Designing a small helical binder for a Polaribacter HxlR-type protein

A surface that mixes oily side chains with acids and bases poses a problem: a binder must cover the nonpolar parts without stranding charges away from water or a partner. This site, on an HTH hxlR-type domain-containing protein from Polaribacter, was such a surface. All structures and binding effects here were computed and would need confirming by experiment.

Target sequence: MDPNSLQTKSVKPHRSCAIAESIRVLGDKWSLLIMRDVILYKKCRFKEFKGSREKIATNILASRLKFLLEEGLLRKLDPTGTKKSTRYIATSAGLLVLPIIMEMYMFSINTVDKTALDTAQTLVREKFSVDRHLFEENRKAAYLDFVEELSELILT

Starting binder, 79 residues: SSVDDVRAILRALERDDPAGRLAGKLPELFDLIDELAAARRAGRRDDREVRRRFESTARRLATTDDELEAVHFAMIFLD

The two are predicted to dock like this:
């Protein structure tokens, strides 16, 4: 959080600590996996999210996408009334989830013997040990470039 | 380099594909990676178009959820 900004906003009487609020928003298994698929894998359509290896059920996916829209982590790219299927993209707030996803990844690969890591896991571990911030910034830039490309196709 | 990283990931997928799901599909992707590397070495203006062709081709060639996941993961390193 930027130390020069207001640290508190209007606070509801029963608001818990910031970690607990983050758990309310992100603590569901599917919310984090959807944000992974959006930011890292550049998935944007309902059908693409259904294709994940974790095999999310259709009703759960629908309710989770609605929730992520309501919380402001996702937004719809296309105008209301568009005939094609909805395209979901991450908001600026949604992109804040990326460092969290990467820490979860690193937690998991750091709990296994390094000889068990596959090539991709070894490369991520190496990139993080050299410069985590650069790795994450490159991922954000790649995602924003992707969103720009999608928006350009709409205008043509 | 990011190109070398993607090449290494594709080679590992080739080795670890006992069912041959991707093995016959990878030469086109290796050609595109070599083209991207050449464009970057030459300072050509828009390696972005070659990257986009790689992504489009990879999505076309991946026909199972596992193949698509592997391709998506490799593309993380393509920047």
């Amino acid at each position: 959080m930027d130390p020069n900004s207001l640290q508190t906003k209007s606070v509801k009487p029963h608001r818990s600590c910031a970690i607990a609020e983050s758990i309310r928003v992100l603590g569901d298994k599917w919310s984090l996996l959807i944000m992974r698929d959006v930011i890292l894998y550049k998935k944007c359509r309902f059908k693409e999210f259904k294709g994940s290896r974790e095999k999310i059920a259709t009703n759960i996916l629908a309710s989770r996408l609605k929730f992520l829209l309501e919380e402001g982590l996702l937004r719809k790219l296309d105008p209301t009334g568009t005939k094609k299927s909805t395209r979901y993209i991450a908001t600026s707030a949604g992109l804040l989830v990326l460092p969290i996803i990467m820490e979860m990844y690193m937690f998991s690969i750091n709990t296994v013997d390094k000889t068990a890591l596959d090539t991709a896991q070894t490369l991520v571990r190496e990139k993080f040990s050299v410069d985590r911030h650069l790795f994450e910034e490159n991922r954000k830039a790649a995602y924003l470039d992707f969103v720009e490309e999608l928006s350009e196709l709409i205008l043509t | 380099s990011s190109v070398d990283d993607v090449r290494a990931i594709l080679r590992a997928l080739e080795r670890d594909d006992p069912a041959g799901r991707l093995a016959g599909k990878l030469p086109e992707l290796f050609d595109l990676i070599d083209e991207l590397a050449a464009a970057r070495r030459a300072g050509r203006r828009d390696d972005r178009e070659v990257r986009r062709r790689f992504e489009s081709t990879a999505r076309r060639l991946a026909t199972t959820d596992d193949e698509l996941e592997a391709v998506h993961f490799a593309m993380i390193f393509l920047d």

The binder's first helix initially lay against target Ala120 and Leu123, its third offered charged side chains, and its fourth ran past target Arg53, Tyr41 and Val124. Each step below was built on and compared with the parent, the best design up to that point.

With R51K in place, the binder was predicted to bind about as well as the parent. Both arginine and lysine put a positive charge on the third helix near target Lys42, so the possible repulsion remained. Arg51 stayed.

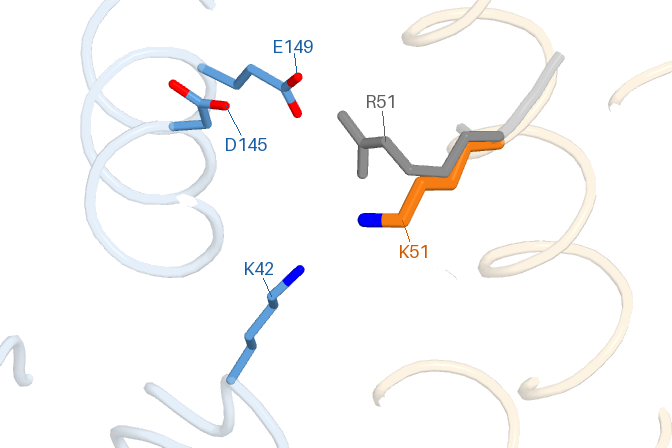
R51K near target Lys42, Asp145 and Glu149, with the old side chain gray, the new one orange and target residues blue. Here and below, any dashes link polar atoms that lie close in one sampled model; the text goes by what most predictions agree on, which may be fewer bonds.

For A8W, the predicted result was a loss in binding. The first-helix alanine had only grazed target Thr119, whereas tryptophan rested against target Leu123. The added contact did not explain the loss, and the swap was dropped.

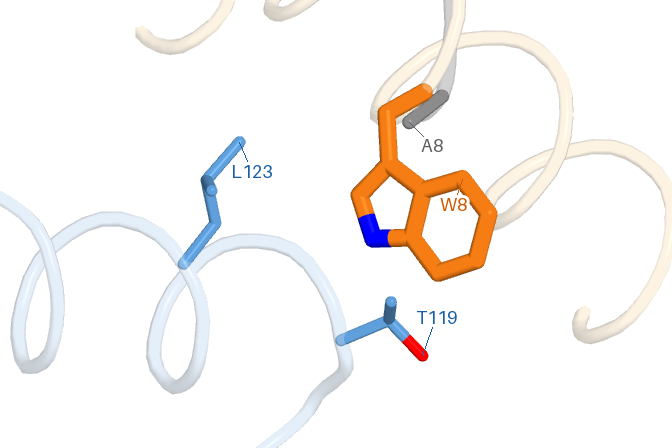
A8W with target Thr119 and Leu123.

There was reason to expect that I76L left binding about unchanged. On the fourth helix, leucine gave up contact with target Tyr41 but still met target Leu40 and Arg139, keeping the backbone hydrogen bond to the latter. Either aliphatic shape apparently suited, and Ile76 remained.

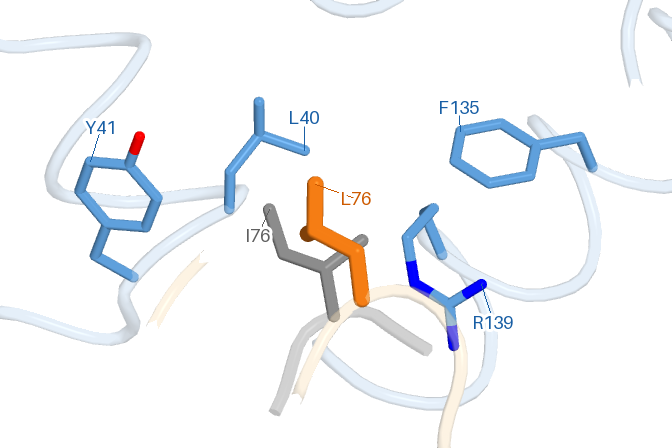
I76L with target Leu40, Tyr41, Phe135 and Arg139.

Carrying A12E/H72Y, the binder was predicted to bind better. Ala12 had scarcely reached target Thr119, but glutamate hydrogen-bonded to that residue, including its backbone, despite lying near the like charge of target Asp118. Tyr72 lost the histidine's hydrogen bond to the target Tyr41 backbone, yet lay against both Tyr41 and Lys43. Neither swap could be credited alone, and both entered the parent.

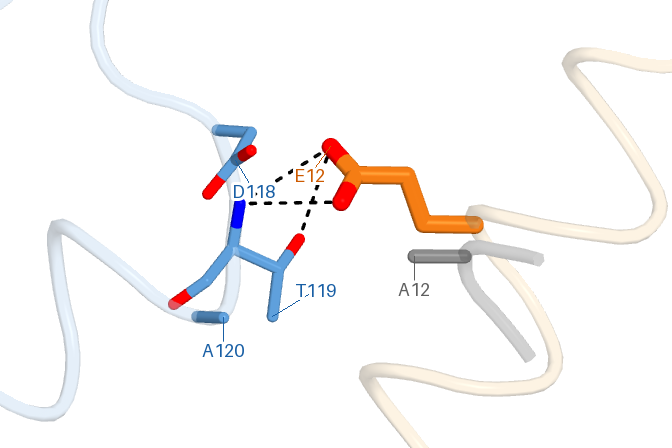
A12E with target Asp118, Thr119 and Ala120.

The D5Y variant showed a computed loss relative to this parent. Tyrosine kept the first helix touching target Leu123 but traded a salt bridge with target Lys127 for a hydrogen bond to target Glu126. The neutral ring may have been a poorer match beside the lysine, and Asp5 stayed.

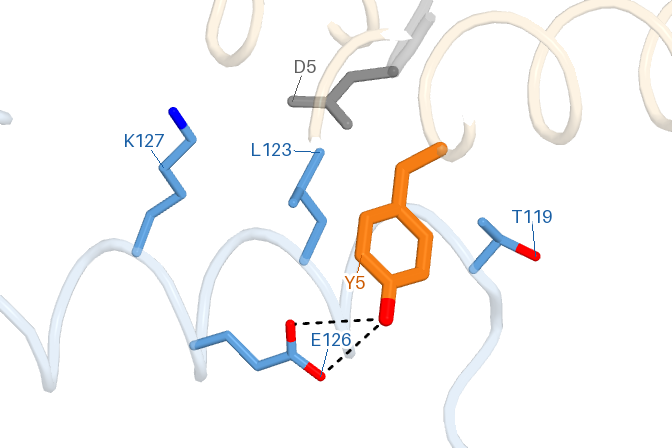
D5Y with target Thr119, Leu123, Glu126 and Lys127.

E55R was expected to strengthen binding. In the parent, this third-helix glutamate had no stable partner, and arginine only brushed target Lys42 and Phe146. Nearby, however, binder Arg48 and Arg51 gained salt bridges to target Glu148 and Asp145, respectively. Reversing the charge probably suited this acidic stretch, and the swap was kept.

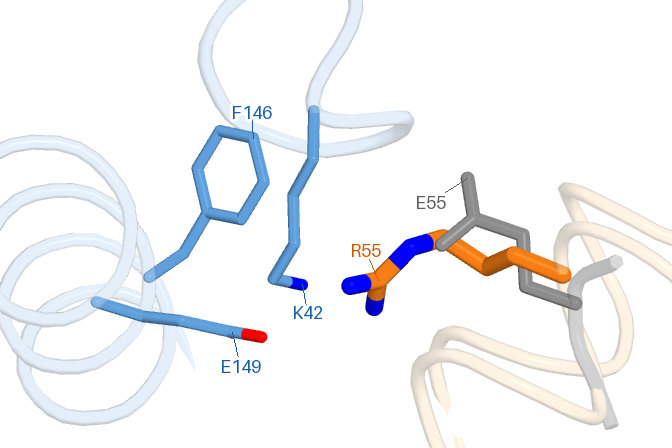
E55R with target Lys42, Phe146 and Glu149.

With D66Y, the binder's predicted affinity was about the same. Tyrosine on the fourth helix still leaned on target Arg53, though without the aspartate's salt bridge. That ion pair seemed replaceable, but the parent kept Asp66.

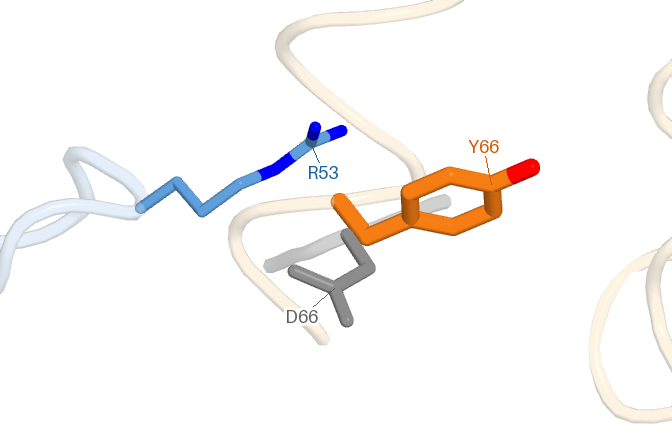
D66Y with target Arg53.

For I9F, the computed result was a large loss. Isoleucine had nestled among target Thr119, Ala120 and Leu123, while phenylalanine met only Ala120. Binder Glu12 also lost its hydrogen bond to the target Thr119 backbone. The rigid ring probably fitted badly enough to disturb its neighbor, and it was discarded.

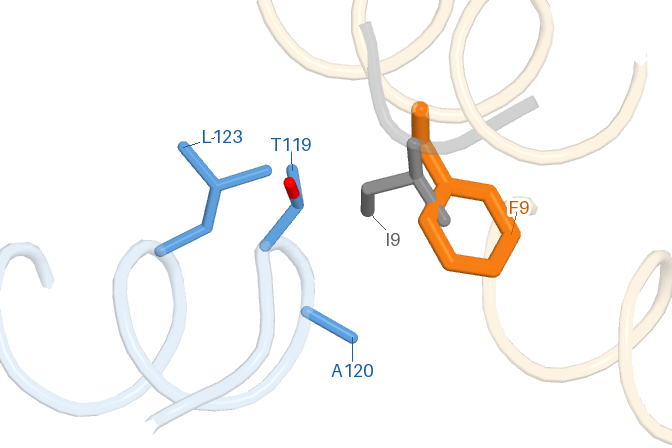
I9F with target Thr119, Ala120 and Leu123.

There was reason to expect that I9L made binding neither stronger nor weaker. Leucine preserved the contacts with target Thr119, Ala120 and Leu123, suggesting that a medium-sized aliphatic chain mattered more than its exact branching. Ile9 remained.

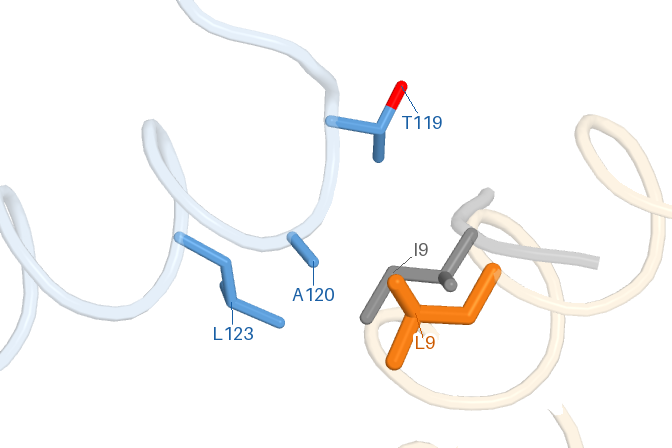
I9L with target Thr119, Ala120 and Leu123.

With R52N in place, the binder was modelled as binding worse. Arginine had only skimmed target Glu149, whereas asparagine hydrogen-bonded to it. That bond perhaps could not repay the removal of positive charge from the third helix, so Arg52 stayed.

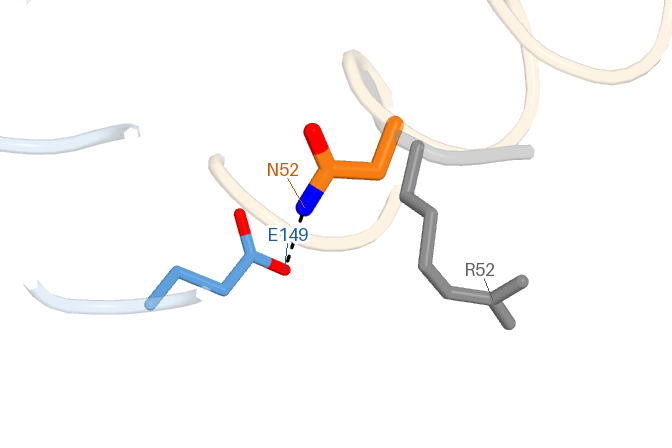
R52N with target Glu149.

D65Y/E69W gave a large predicted loss. These fourth-helix acids had formed salt bridges, Asp65 with target Lys55 and Glu69 with target Lys43. Tyr65 found no lasting contact, Trp69 lay against target Ser52 and Arg53, and binder Asp66 lost its bridge to Arg53. Bulky neutral rings likely suited this basic region poorly, though the blame could not be divided. Both were dropped.

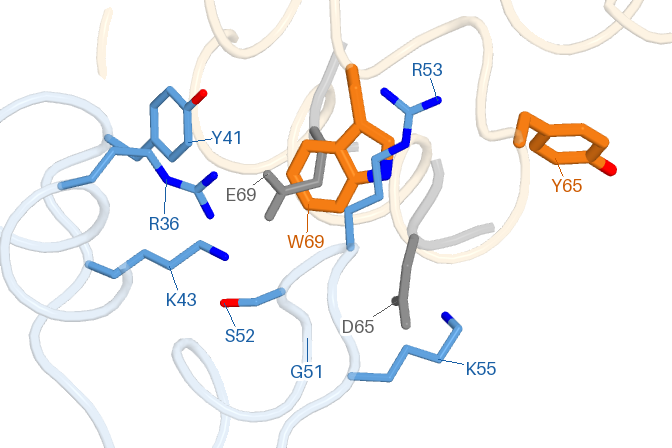
D65Y/E69W with target Tyr41, Lys43, Gly51, Ser52, Arg53 and Lys55.

M75Q was expected to make binding stronger. The fourth-helix methionine had made no consistent contact, and glutamine only just reached target Tyr41, while binder Arg55 settled against target Lys42. A polar amide may have suited the interface rim, but the contacts explained little. Gln75 joined the parent.

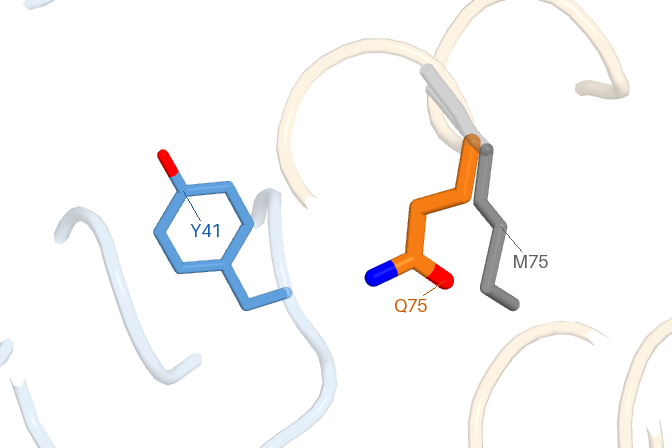
M75Q with target Tyr41.

Bearing E12D/D79S, the binder was predicted to bind far worse. The shorter Asp12 retained a hydrogen bond to target Thr119 but lost the one to its backbone. At the binder's C-terminus, serine gave up the aspartate's salt bridges to target Lys42 and Arg139. Lost reach, lost charge or both could have been responsible, and the parent stood.

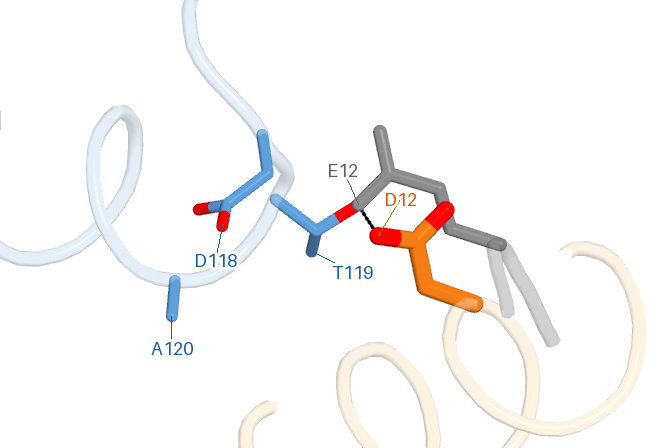
E12D with target Asp118, Thr119 and Ala120.

For E12Y/F77K, the predicted outcome was a loss. Tyr12 kept none of the glutamate's contacts. On the fourth helix, Phe77 had covered target Ala120, Leu123, Val124 and Lys127, whereas lysine touched only Leu123. The binder also shifted, and its Asp5 and Ile9 lost contacts. A charge on this largely nonpolar patch may have contributed, but neither swap was isolated or kept.

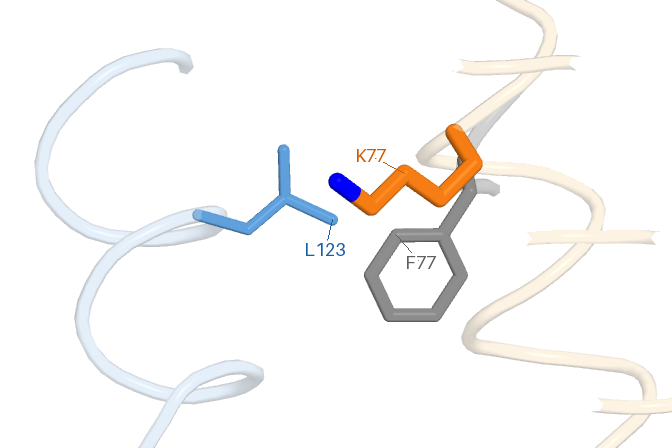
F77K with target Leu123, the old binder overlaid on the new pose.

There was reason to expect that I76T/F77E made binding much weaker. The smaller, polar Thr76 lost contact with target Leu40. Glu77 formed salt bridges to target Lys127 and Arg139 but abandoned Ala120, Leu123 and Val124. The new ion pairs apparently could not replace the nonpolar packing, and both swaps were discarded.

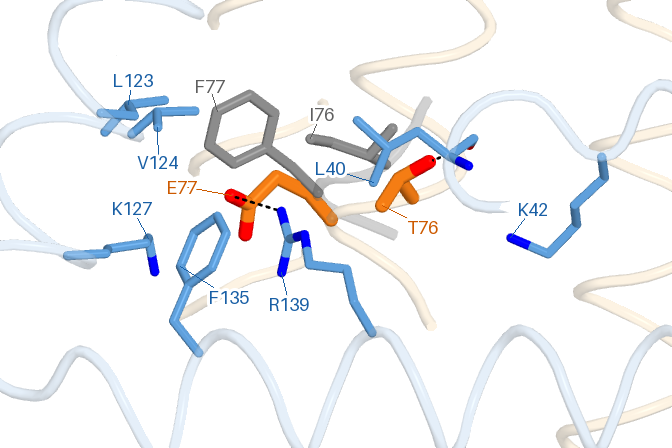
I76T/F77E with target Leu40, Leu123, Val124, Lys127, Phe135 and Arg139.

With F77L in place, the binder was predicted to bind better. Leucine touched less of the target than phenylalanine had, but still covered Leu123 and Val124. Binder Asp65 and Glu69 gained polar contacts with target Arg53, while binder Asp5 and Arg52 lost their salt bridges. A smaller hydrophobic side chain may have let the fourth helix seat better, and Leu77 was kept.

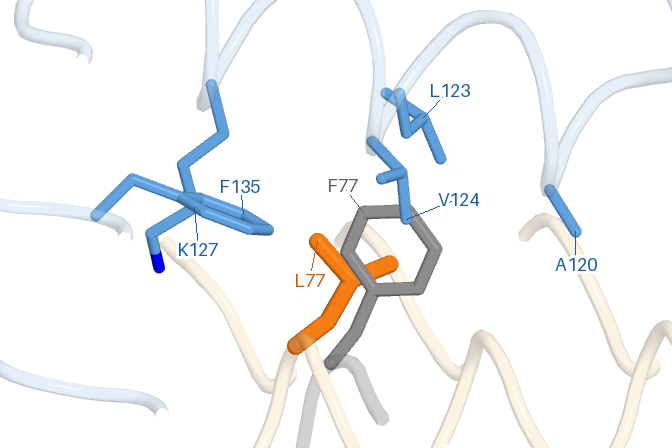
F77L with target Ala120, Leu123, Val124, Lys127 and Phe135.

The L68K variant came out level with the parent in computed binding. Leucine had no settled target contact, and lysine merely grazed target Gly51, so this fourth-helix position seemed peripheral. Leu68 stayed.

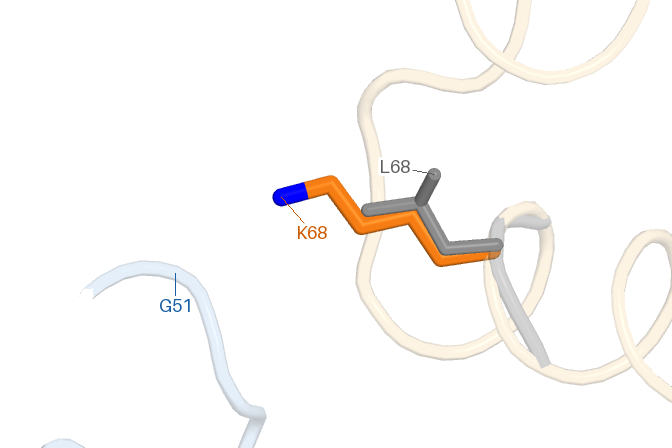
L68K with target Gly51.

The best design overall carried A12E/E55R/H72Y/M75Q/F77L. It was predicted to bind far better than the starting binder, with a confidently modelled interface.

Final sequence: SSVDDVRAILRELERDDPAGRLAGKLPELFDLIDELAAARRAGRRDDREVRRRFRSTARRLATTDDELEAVYFAQILLD

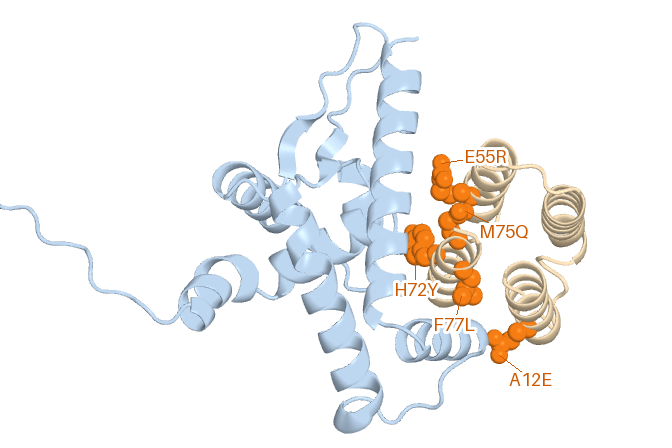
The final complex, with the target pale blue, the binder pale orange and side chains that differ from the start as orange spheres.

The predictions favored a snug hydrophobic center: isoleucine or leucine at binder position 9, against target Thr119, Ala120 and Leu123; either of these at 76, against target Leu40; and leucine at 77, against target Leu123 and Val124. Binder Phe73, never varied, lay between target Tyr41 and Val124.

Around that center, they favored arginines at binder positions 52 and 55 near target Glu149, aspartate at 5 and glutamine at 75. With support only from paired swaps, they also favored Glu12 reaching the target Thr119 backbone, Tyr72 against target Tyr41, acids at 65 and 69 facing the target's basic loop, and Asp79 bridging target Lys42 and Arg139.

The predictions argued against aromatic rings at binder positions 5, 8 and 9 and, less cleanly, against rings at 65 and 69 together or a charge at 77. Side chains that matched the local shape and charge appeared to matter more than simply adding contacts.